User: The catalytic cysteine of Saccharomyces cerevisiae sulfiredoxin lies in the site addressed by an 82-residue minibinder.

The target sequence is MSLQSNSVKPTEIPLSEIRRPLAPVLDPQKIDAMVATMKGIPTASKTCSLEQAEAAASAGELPPVDVLGVRVKGQTLYYAFGGCHRLQAYDRRARETQNAAFPVRCRVLPATPRQIRMYLGSSLDIE

The starting binder is SSYEEHLIYVLLLLMGVMPPSERELYRIVRKIHRHIHNEEEISREDMREFIRLSRRFERENPGLFSPEQKRKFREALDRLEQ

This is the structural model for those sequences.
């Protein structure tokens, strides 16, 4: 149900509220390219001119980060499901703007506590 | 996007119903999720294994899925196999 055709509009979640328990494997070139995109700097492509003209509204935007949202005692906790390079790009922007709560464009996927436990591996990795 | 949405649906559904004793399925589920997390391509071999194990799991554990979940799960797997 969380991925229905009546898709949830992306929302902004402060970077400081997104939990990131899984260690990423990073490609620094991807991070650099994403930071450049967020700043409106073309990432070096012959098709950039066409996308720049059409994508004025999407200039400075990365694809939404998929985030699991779980309700715990009236609060929603957010766990990054994907997008580790995008989140690193947001980390850099947060540092540059001195705003630890830099807004992250997210697609929030409703999740149960069981799904979070399986995501974290705690039920299978308790030793 | 539609491919990725189907994949995420299957992953989340399995994470919600799969018992800890399903070690083979859990291993591939975690491997696929790690690729999504790290924004890496998923090999055709891993996708075939994921689809195969997911279908087997649903077939062997029909009581863990609602009828609507069965339909969406099968549809999503069919889309991923294309």
């Amino acid at each position: 149900m969380s991925l229905q055709s009546n898709s949830v509009k992306p929302t902004e979640i402060p970077l400081s509220e997104i939990r990131r328990p899984l260690a990423p494997v990073l490609d620094p070139q991807k991070i650099d390219a994403m930071v450049a995109t967020m700043k409106g700097i073309p990432t070096a492509s012959k098709t950039c001119s066409l996308e720049q003209a059409e994508a004025a509204a999407s200039a400075g935007e990365l694809p939404p980060v998929d985030v699991l949202g779980v309700r715990v005692k009236g609060q929603t906790l957010y766990y990054a499901f994907g997008g580790c390079h995008r989140l690193q790009a947001y980390d850099r922007r947060a540092r540059e703007t001195q705003n630890a709560a830099f807004p992250v464009r997210c697609r929030v996927l409703p999740a149960t506590p069981r799904q979070i436990r399986m995501y974290l591996g705690s039920s299978l990795d308790i030793e | 996007s539609s491919y990725e949405e189907h994949l995420i649906y299957v992953l989340l559904l399995l994470m919600g119903v799969m018992p800890p004793s399903e070690r083979e399925l859990y291993r591939i589920v975690r491997k696929i999720h790690r690729h999504i997390h790290n924004e890496e391509e998923i090999s055709r071999e891993d996708m075939r294994e994921f689809i195969r194990l997911s279908r087997r799991f649903e077939r062997e554990n029909p009581g863990l899925f609602s009828p609507e979940q069965k339909r969406k799960f099968r549809e999503a797997l069919d889309r991923l196999e294309q």

How are substitutions in the binder judged?

Reply: Each trial is compared with the template, meaning the best design so far. None of these binders has been made or assayed, so structures and outcomes alike are predictions.

User: Tell me whether histidine 33 to isoleucine leaves binding better or worse.

Reply: Slightly better, by prediction, so it enters the template. In helix 2, the binder's His33 rests against target Phe81 and Tyr119 and hydrogen-bonds to the Phe81 backbone. Isoleucine gives up the bond but keeps both aromatic neighbours, which suggests that a nonpolar side chain suits this spot.

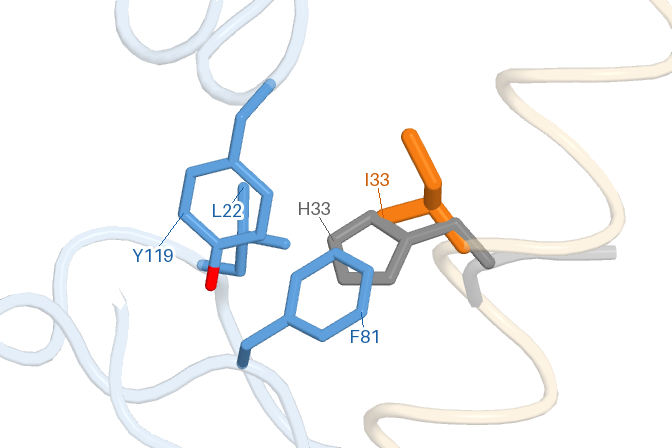
Histidine 33 to isoleucine, with the old side chain gray, the new one orange, and target Leu22, Phe81 and Tyr119 blue. Here and below, any dashes link polar atoms that lie close in one sampled model; the discussion ignores those that don't recur across predictions.

User: Comment on whether tyrosine 9 to tryptophan, arginine 30 to histidine, histidine 37 to tyrosine and lysine 72 to arginine together favour binding.

Reply: They favour predicted binding, and all four carry forward. In helix 2, binder Tyr37 keeps histidine's contact with target Leu22 and its backbone bond to Cys84. It loses a hydrogen bond to Leu22 but spreads over Pro24, Phe81, Gly82 and Cys84. Binder His30 trades a bond to the target's Tyr119 backbone for contact with Gly121 and Ser122, while positions 9 and 72 have no lasting partner. The larger ring at 37 plausibly helps by covering more of the target's loops, though it is not tested alone.

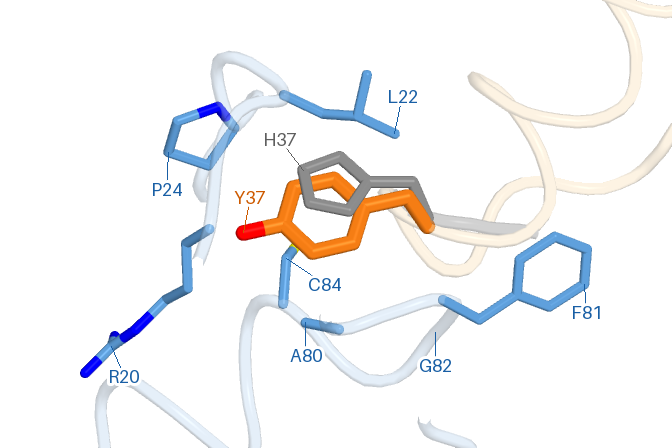
Histidine 37 to tyrosine beside target Leu22, Pro24, Phe81 and Cys84.

User: Is methionine 15 to leucine, with tyrosine 26 to leucine, histidine 30 to arginine and isoleucine 36 to valine, an upgrade?

Reply: No, more of a predicted sidegrade, so the template stays. Binder Leu15 still meets target Gln115, Met118 and Tyr119, and binder Leu26 and Val36 keep target Met118 and Phe81 respectively. Binder Arg30 retains the bond to the Met118 backbone. The nonpolar contacts seem to tolerate some reshaping.

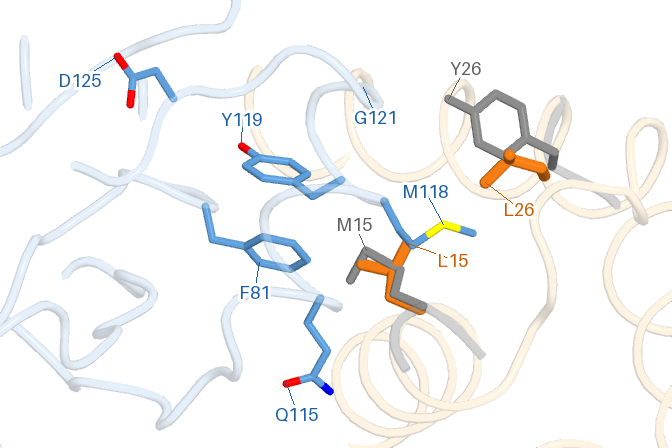
Methionine 15 to leucine and tyrosine 26 to leucine near target Gln115, Met118 and Tyr119.

User: How would you describe the impact of glutamate 5 to aspartate?

Reply: Negligible, most likely, and it is not kept. In helix 1, the binder's Glu5 has no stable partner, whereas aspartate forms a salt bridge with target Arg107. Water may compete well enough that this pairing adds little.

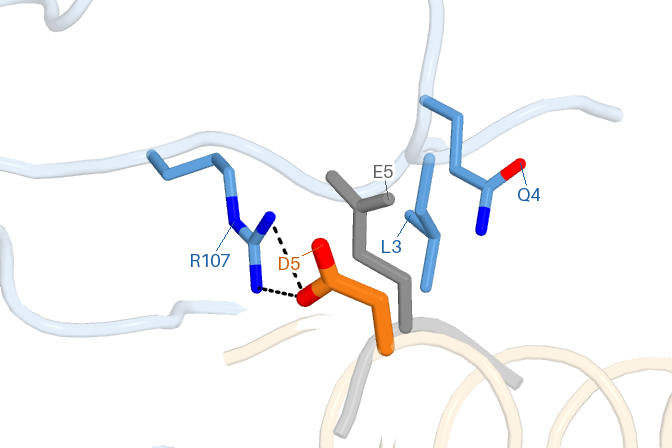
Glutamate 5 to aspartate with target Leu3, Gln4 and Arg107.

User: True or false: isoleucine 36 to phenylalanine, tyrosine 37 to methionine, asparagine 38 to tyrosine and glutamate 39 to valine together weaken binding.

Reply: True, predicted binding becomes far weaker, and the set is dropped. In the template, this stretch at the end of helix 2 covers target Leu22, Pro24, Val25 and Phe81 through Arg86. The variant cannot be placed reliably, so its contacts are unknown. Removing so much fitted packing and polar bonding at once probably undoes an anchor.

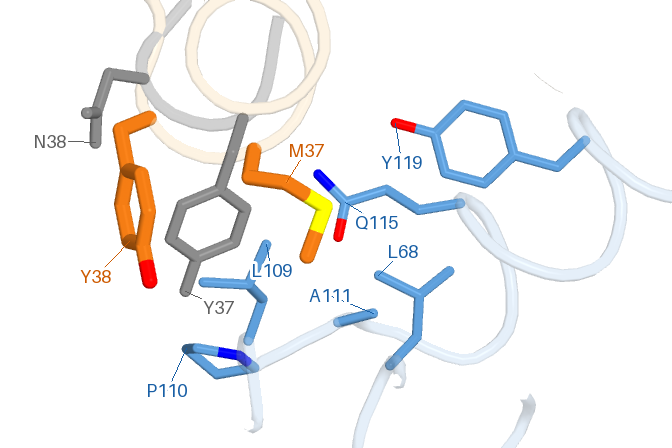
Tyrosine 37 to methionine and asparagine 38 to tyrosine, with the old binder overlaid on the new pose, near target Leu68, Leu109 and Tyr119.

User: Is binding better or worse with valine 17 to lysine, methionine 18 to glutamate, proline 19 to glutamine and tyrosine 37 to leucine?

Reply: Far worse in the prediction, so the template holds. Binder residues 17 to 19, where helix 1 runs into a loop, lie by target Arg114, which the backbone of residue 18 hydrogen-bonds. No trustworthy pose emerges for the variant. Either the altered turn or the missing ring at 37 could be responsible.

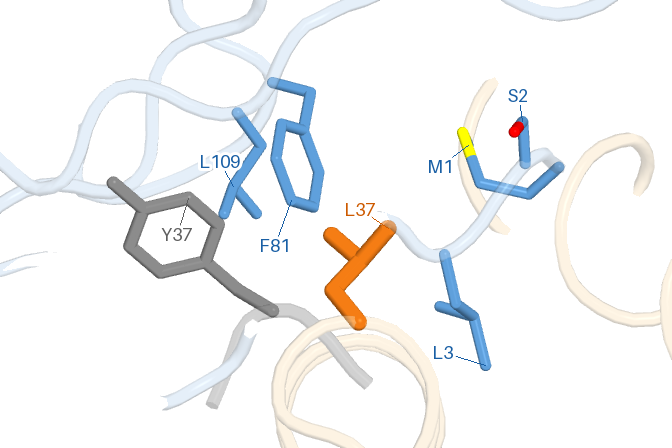
Tyrosine 37 to leucine, with the old binder overlaid on the new pose, near target Leu3, Phe81 and Leu109.

User: Do histidine 30 to arginine, tyrosine 37 to histidine and lysine 70 to valine favour or disfavour binding?

Reply: They disfavour computed binding and are not adopted. Binder His37 bonds to the backbones of target Leu22 and Ala23 but lacks tyrosine's broad packing, and binder Ile36 and Asn38 lose contacts too. Binder Arg30 regains the target's Tyr119 backbone but leaves Gly121 and Ser122, while position 70, in helix 4, stays out of contact. Packing seems worth more here than extra hydrogen bonds.

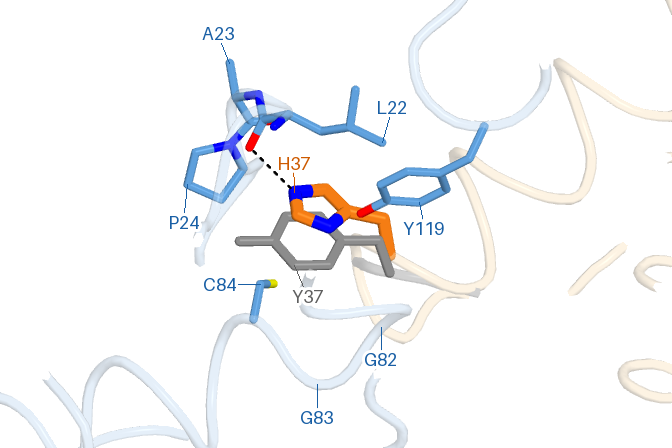
Tyrosine 37 to histidine beside target Leu22, Ala23, Pro24 and Cys84.

User: Is methionine 15 to tyrosine, with tyrosine 37 to phenylalanine and glutamate 40 to isoleucine, an upgrade?

Reply: No, a large predicted downgrade, and it is discarded. Binder Tyr15 keeps methionine's partners and adds bonds to target Arg114 and Ser122. However, binder Phe37 loses target Phe81, position 40 no longer grazes target Val25, and binder Glu39 loses its bond to the target's His85 backbone. Bulk at 15 might shift the binder, or the hydroxyl at 37 might matter, but this trial cannot separate them.

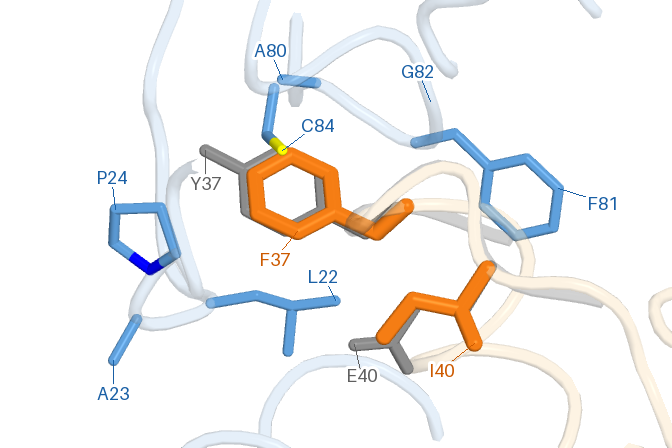
Tyrosine 37 to phenylalanine and glutamate 40 to isoleucine with target Leu22, Pro24, Phe81 and Cys84.

User: What is the impact of glutamate 5 to serine, histidine 30 to arginine and glutamate 39 to aspartate?

Reply: Negligible, most likely, leaving the template unchanged. In the loop after helix 2, binder Glu39 touches target Gly83, hydrogen-bonds to His85 and pairs with Arg86. The shorter aspartate keeps only the salt bridge, which may be enough. Binder Ser5 merely brushes the target, and Arg30 bonds to the backbone of target Tyr119 in place of Met118.

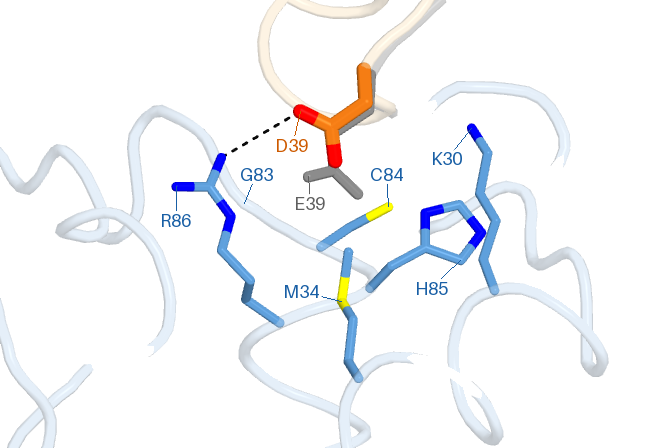
Glutamate 39 to aspartate with target Gly83, His85 and Arg86.

User: True or false: glutamate 39 to serine makes a weaker binder.

Reply: True, it is predicted to be much weaker, so glutamate stays. Serine loses the bonds to target His85 and the salt bridge, only skimming target Lys30 and Arg86. Since aspartate is tolerated in the previous trial, negative charge looks like the main requirement at this basic patch.

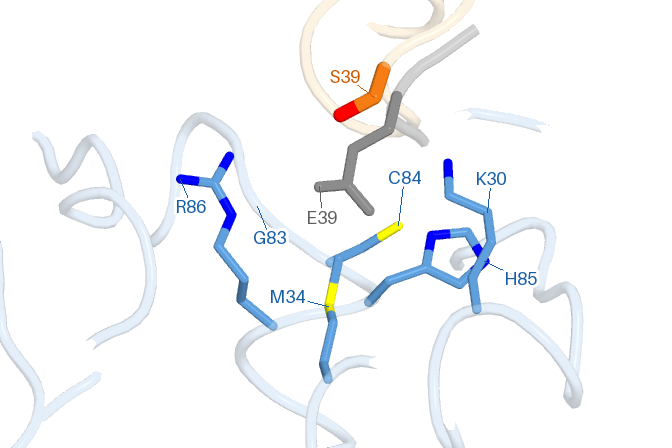
Glutamate 39 to serine with target Lys30, His85 and Arg86.

User: Tell me whether glutamate 5 to aspartate, glycine 16 to alanine and glutamate 40 to glutamine leave binding better or worse.

Reply: Slightly better, as modelled, and this becomes the template. Binder Asp5 gains the bridge to target Arg107. In helix 1, Ala16 keeps glycine's backbone bond to target Arg114 and adds contact with Gln115, while binder residue 40 still just grazes target Val25. Aspartate alone makes little difference, so the gain may involve alanine's packing and helix preference, or the charge removed at 40.

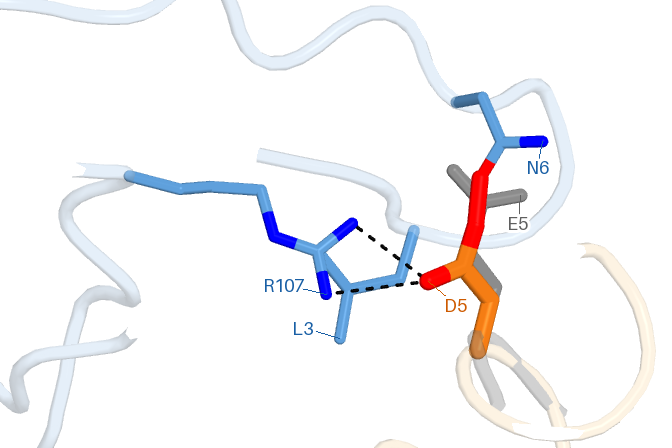
Glutamate 5 to aspartate near target Leu3, Asn6 and Arg107.

User: Comment on isoleucine 8 to tryptophan, methionine 15 to tyrosine, tyrosine 37 to tryptophan and asparagine 38 to valine.

Reply: They strongly disfavour predicted binding and are set aside. In the template, Ile8 sits against target Phe81, and binder Asn38 bonds to the target's Val25 backbone. The variant has no dependable pose to inspect. Three enlarged side chains may crowd the interface, and valine cannot supply asparagine's side-chain hydrogen bond.

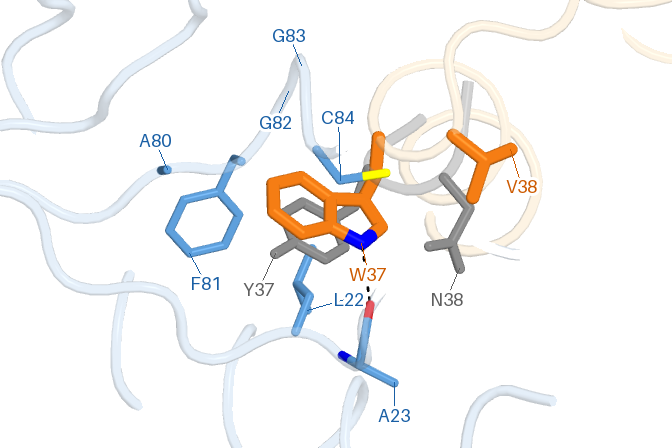
Tyrosine 37 to tryptophan and asparagine 38 to valine near target Leu22, Phe81 and Cys84.

User: Is glutamine 40 to methionine an upgrade?

Reply: No, a sidegrade by prediction, so glutamine remains. This binder loop residue goes from faint contact with target Val25 to nothing persistent, so methionine apparently finds no surface to bury itself against.

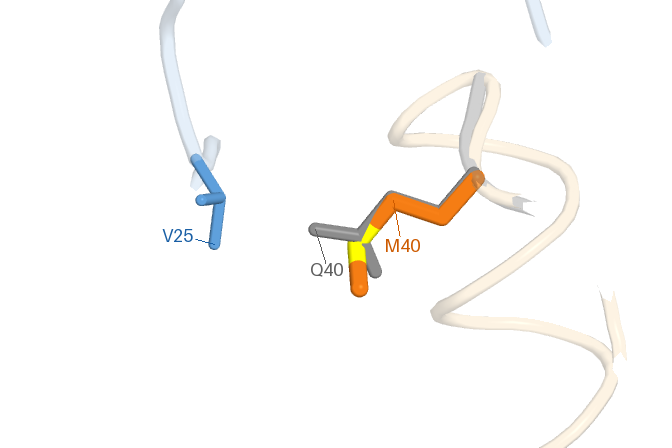
Glutamine 40 to methionine with target Val25.

User: How would you describe the impact of tryptophan 9 to tyrosine, methionine 15 to leucine, isoleucine 28 to methionine and glutamate 45 to lysine?

Reply: It is expected to be negligible, and none is retained. Binder residue 9 moves from brushing target Leu3 to resting on Ser2, and Leu15 again keeps methionine's partners. Binder positions 28 and 45, in helices 2 and 3, engage nothing steadily either way.

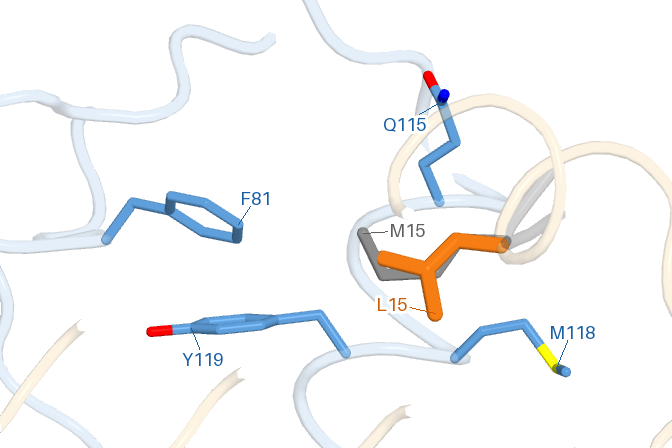
Methionine 15 to leucine beside target Gln115, Met118 and Tyr119.

User: True or false: aspartate 5 to tyrosine, isoleucine 8 to valine and asparagine 38 to histidine weaken binding.

Reply: False; modelled binding barely shifts, and the template stands. Binder Tyr5 exchanges the salt bridge for contacts along target Leu3 to Asn6, and binder Val8 still reaches target Phe81. Binder His38 keeps target Val25 and Cys84, loses Pro24 and moves its hydrogen bond to the Ala23 backbone. These exchanges may roughly cancel.

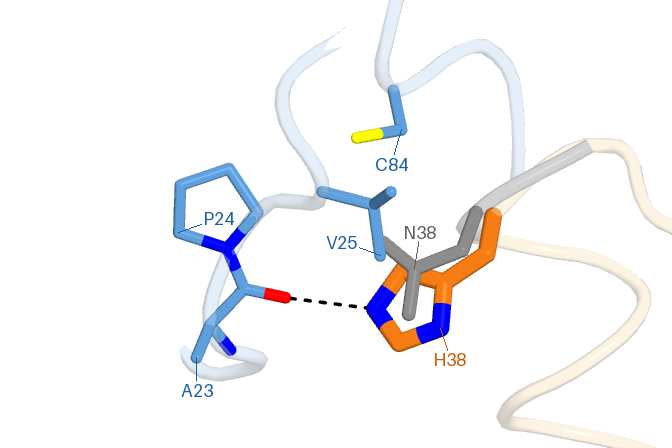
Asparagine 38 to histidine with target Ala23, Pro24, Val25 and Cys84.

User: Does valine 17 to tyrosine leave binding better or worse?

Reply: Slightly worse, by prediction, so valine stays. Valine hardly reaches target Arg114, while tyrosine bonds to it through the backbone. Meanwhile, binder Tyr37 loses target Pro24, Phe81 and Gly82 and picks up Ala80, so the local gain may cost a better fit elsewhere.

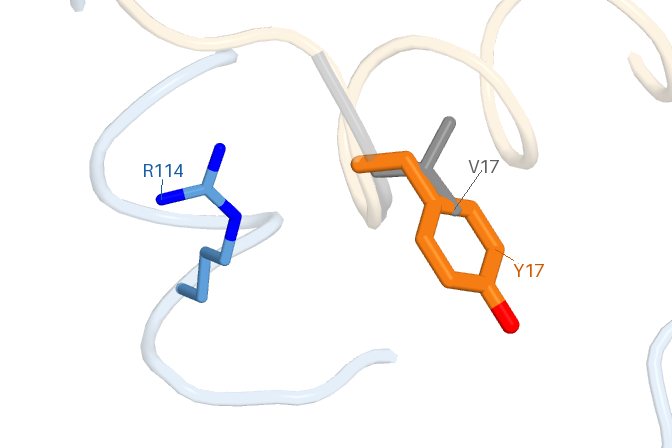
Valine 17 to tyrosine, with the old binder overlaid on the new pose, beside target Arg114.

User: Which design comes out best, and what does this target want?

Reply: The template from trial 11, which is predicted to bind far better than the start, in a confidently modelled pose. It carries Asp5, Trp9, Ala16, His30, Ile33, Tyr37, Gln40 and Arg72.

Its sequence is SSYEDHLIWVLLLLMAVMPPSERELYRIVHKIIRHIYNEQEISREDMREFIRLSRRFERENPGLFSPEQKRRFREALDRLEQ

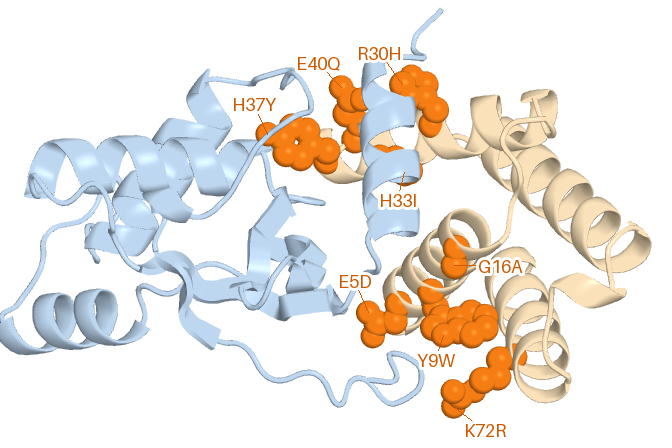
The final complex, with the target pale blue, the binder pale orange and side chains that differ from the start as orange spheres.

The predictions favour an anchor at the end of binder helix 2. It has an acidic residue at 39 facing target Arg86, tyrosine at 37 across the loops around target Pro24 and Cys84, and a hydrogen-bonding residue such as asparagine or histidine at 38.

They also favour moderately sized nonpolar side chains at binder 8 and 36 against target Phe81, and at 15 and 33 against target Tyr119. Tyrosine or leucine at 26 covers target Met118, while the binder backbone at 16 and 18 holds target Arg114. Binder positions 5, 9 and 40 appear more forgiving.

The predictions argue against losing the charge at 39 and, mildly, against tyrosine at 17. Replacing the binder's Tyr37 or putting large aromatics at 8, 15 or 36 also looks risky, though that evidence comes only from combined substitutions.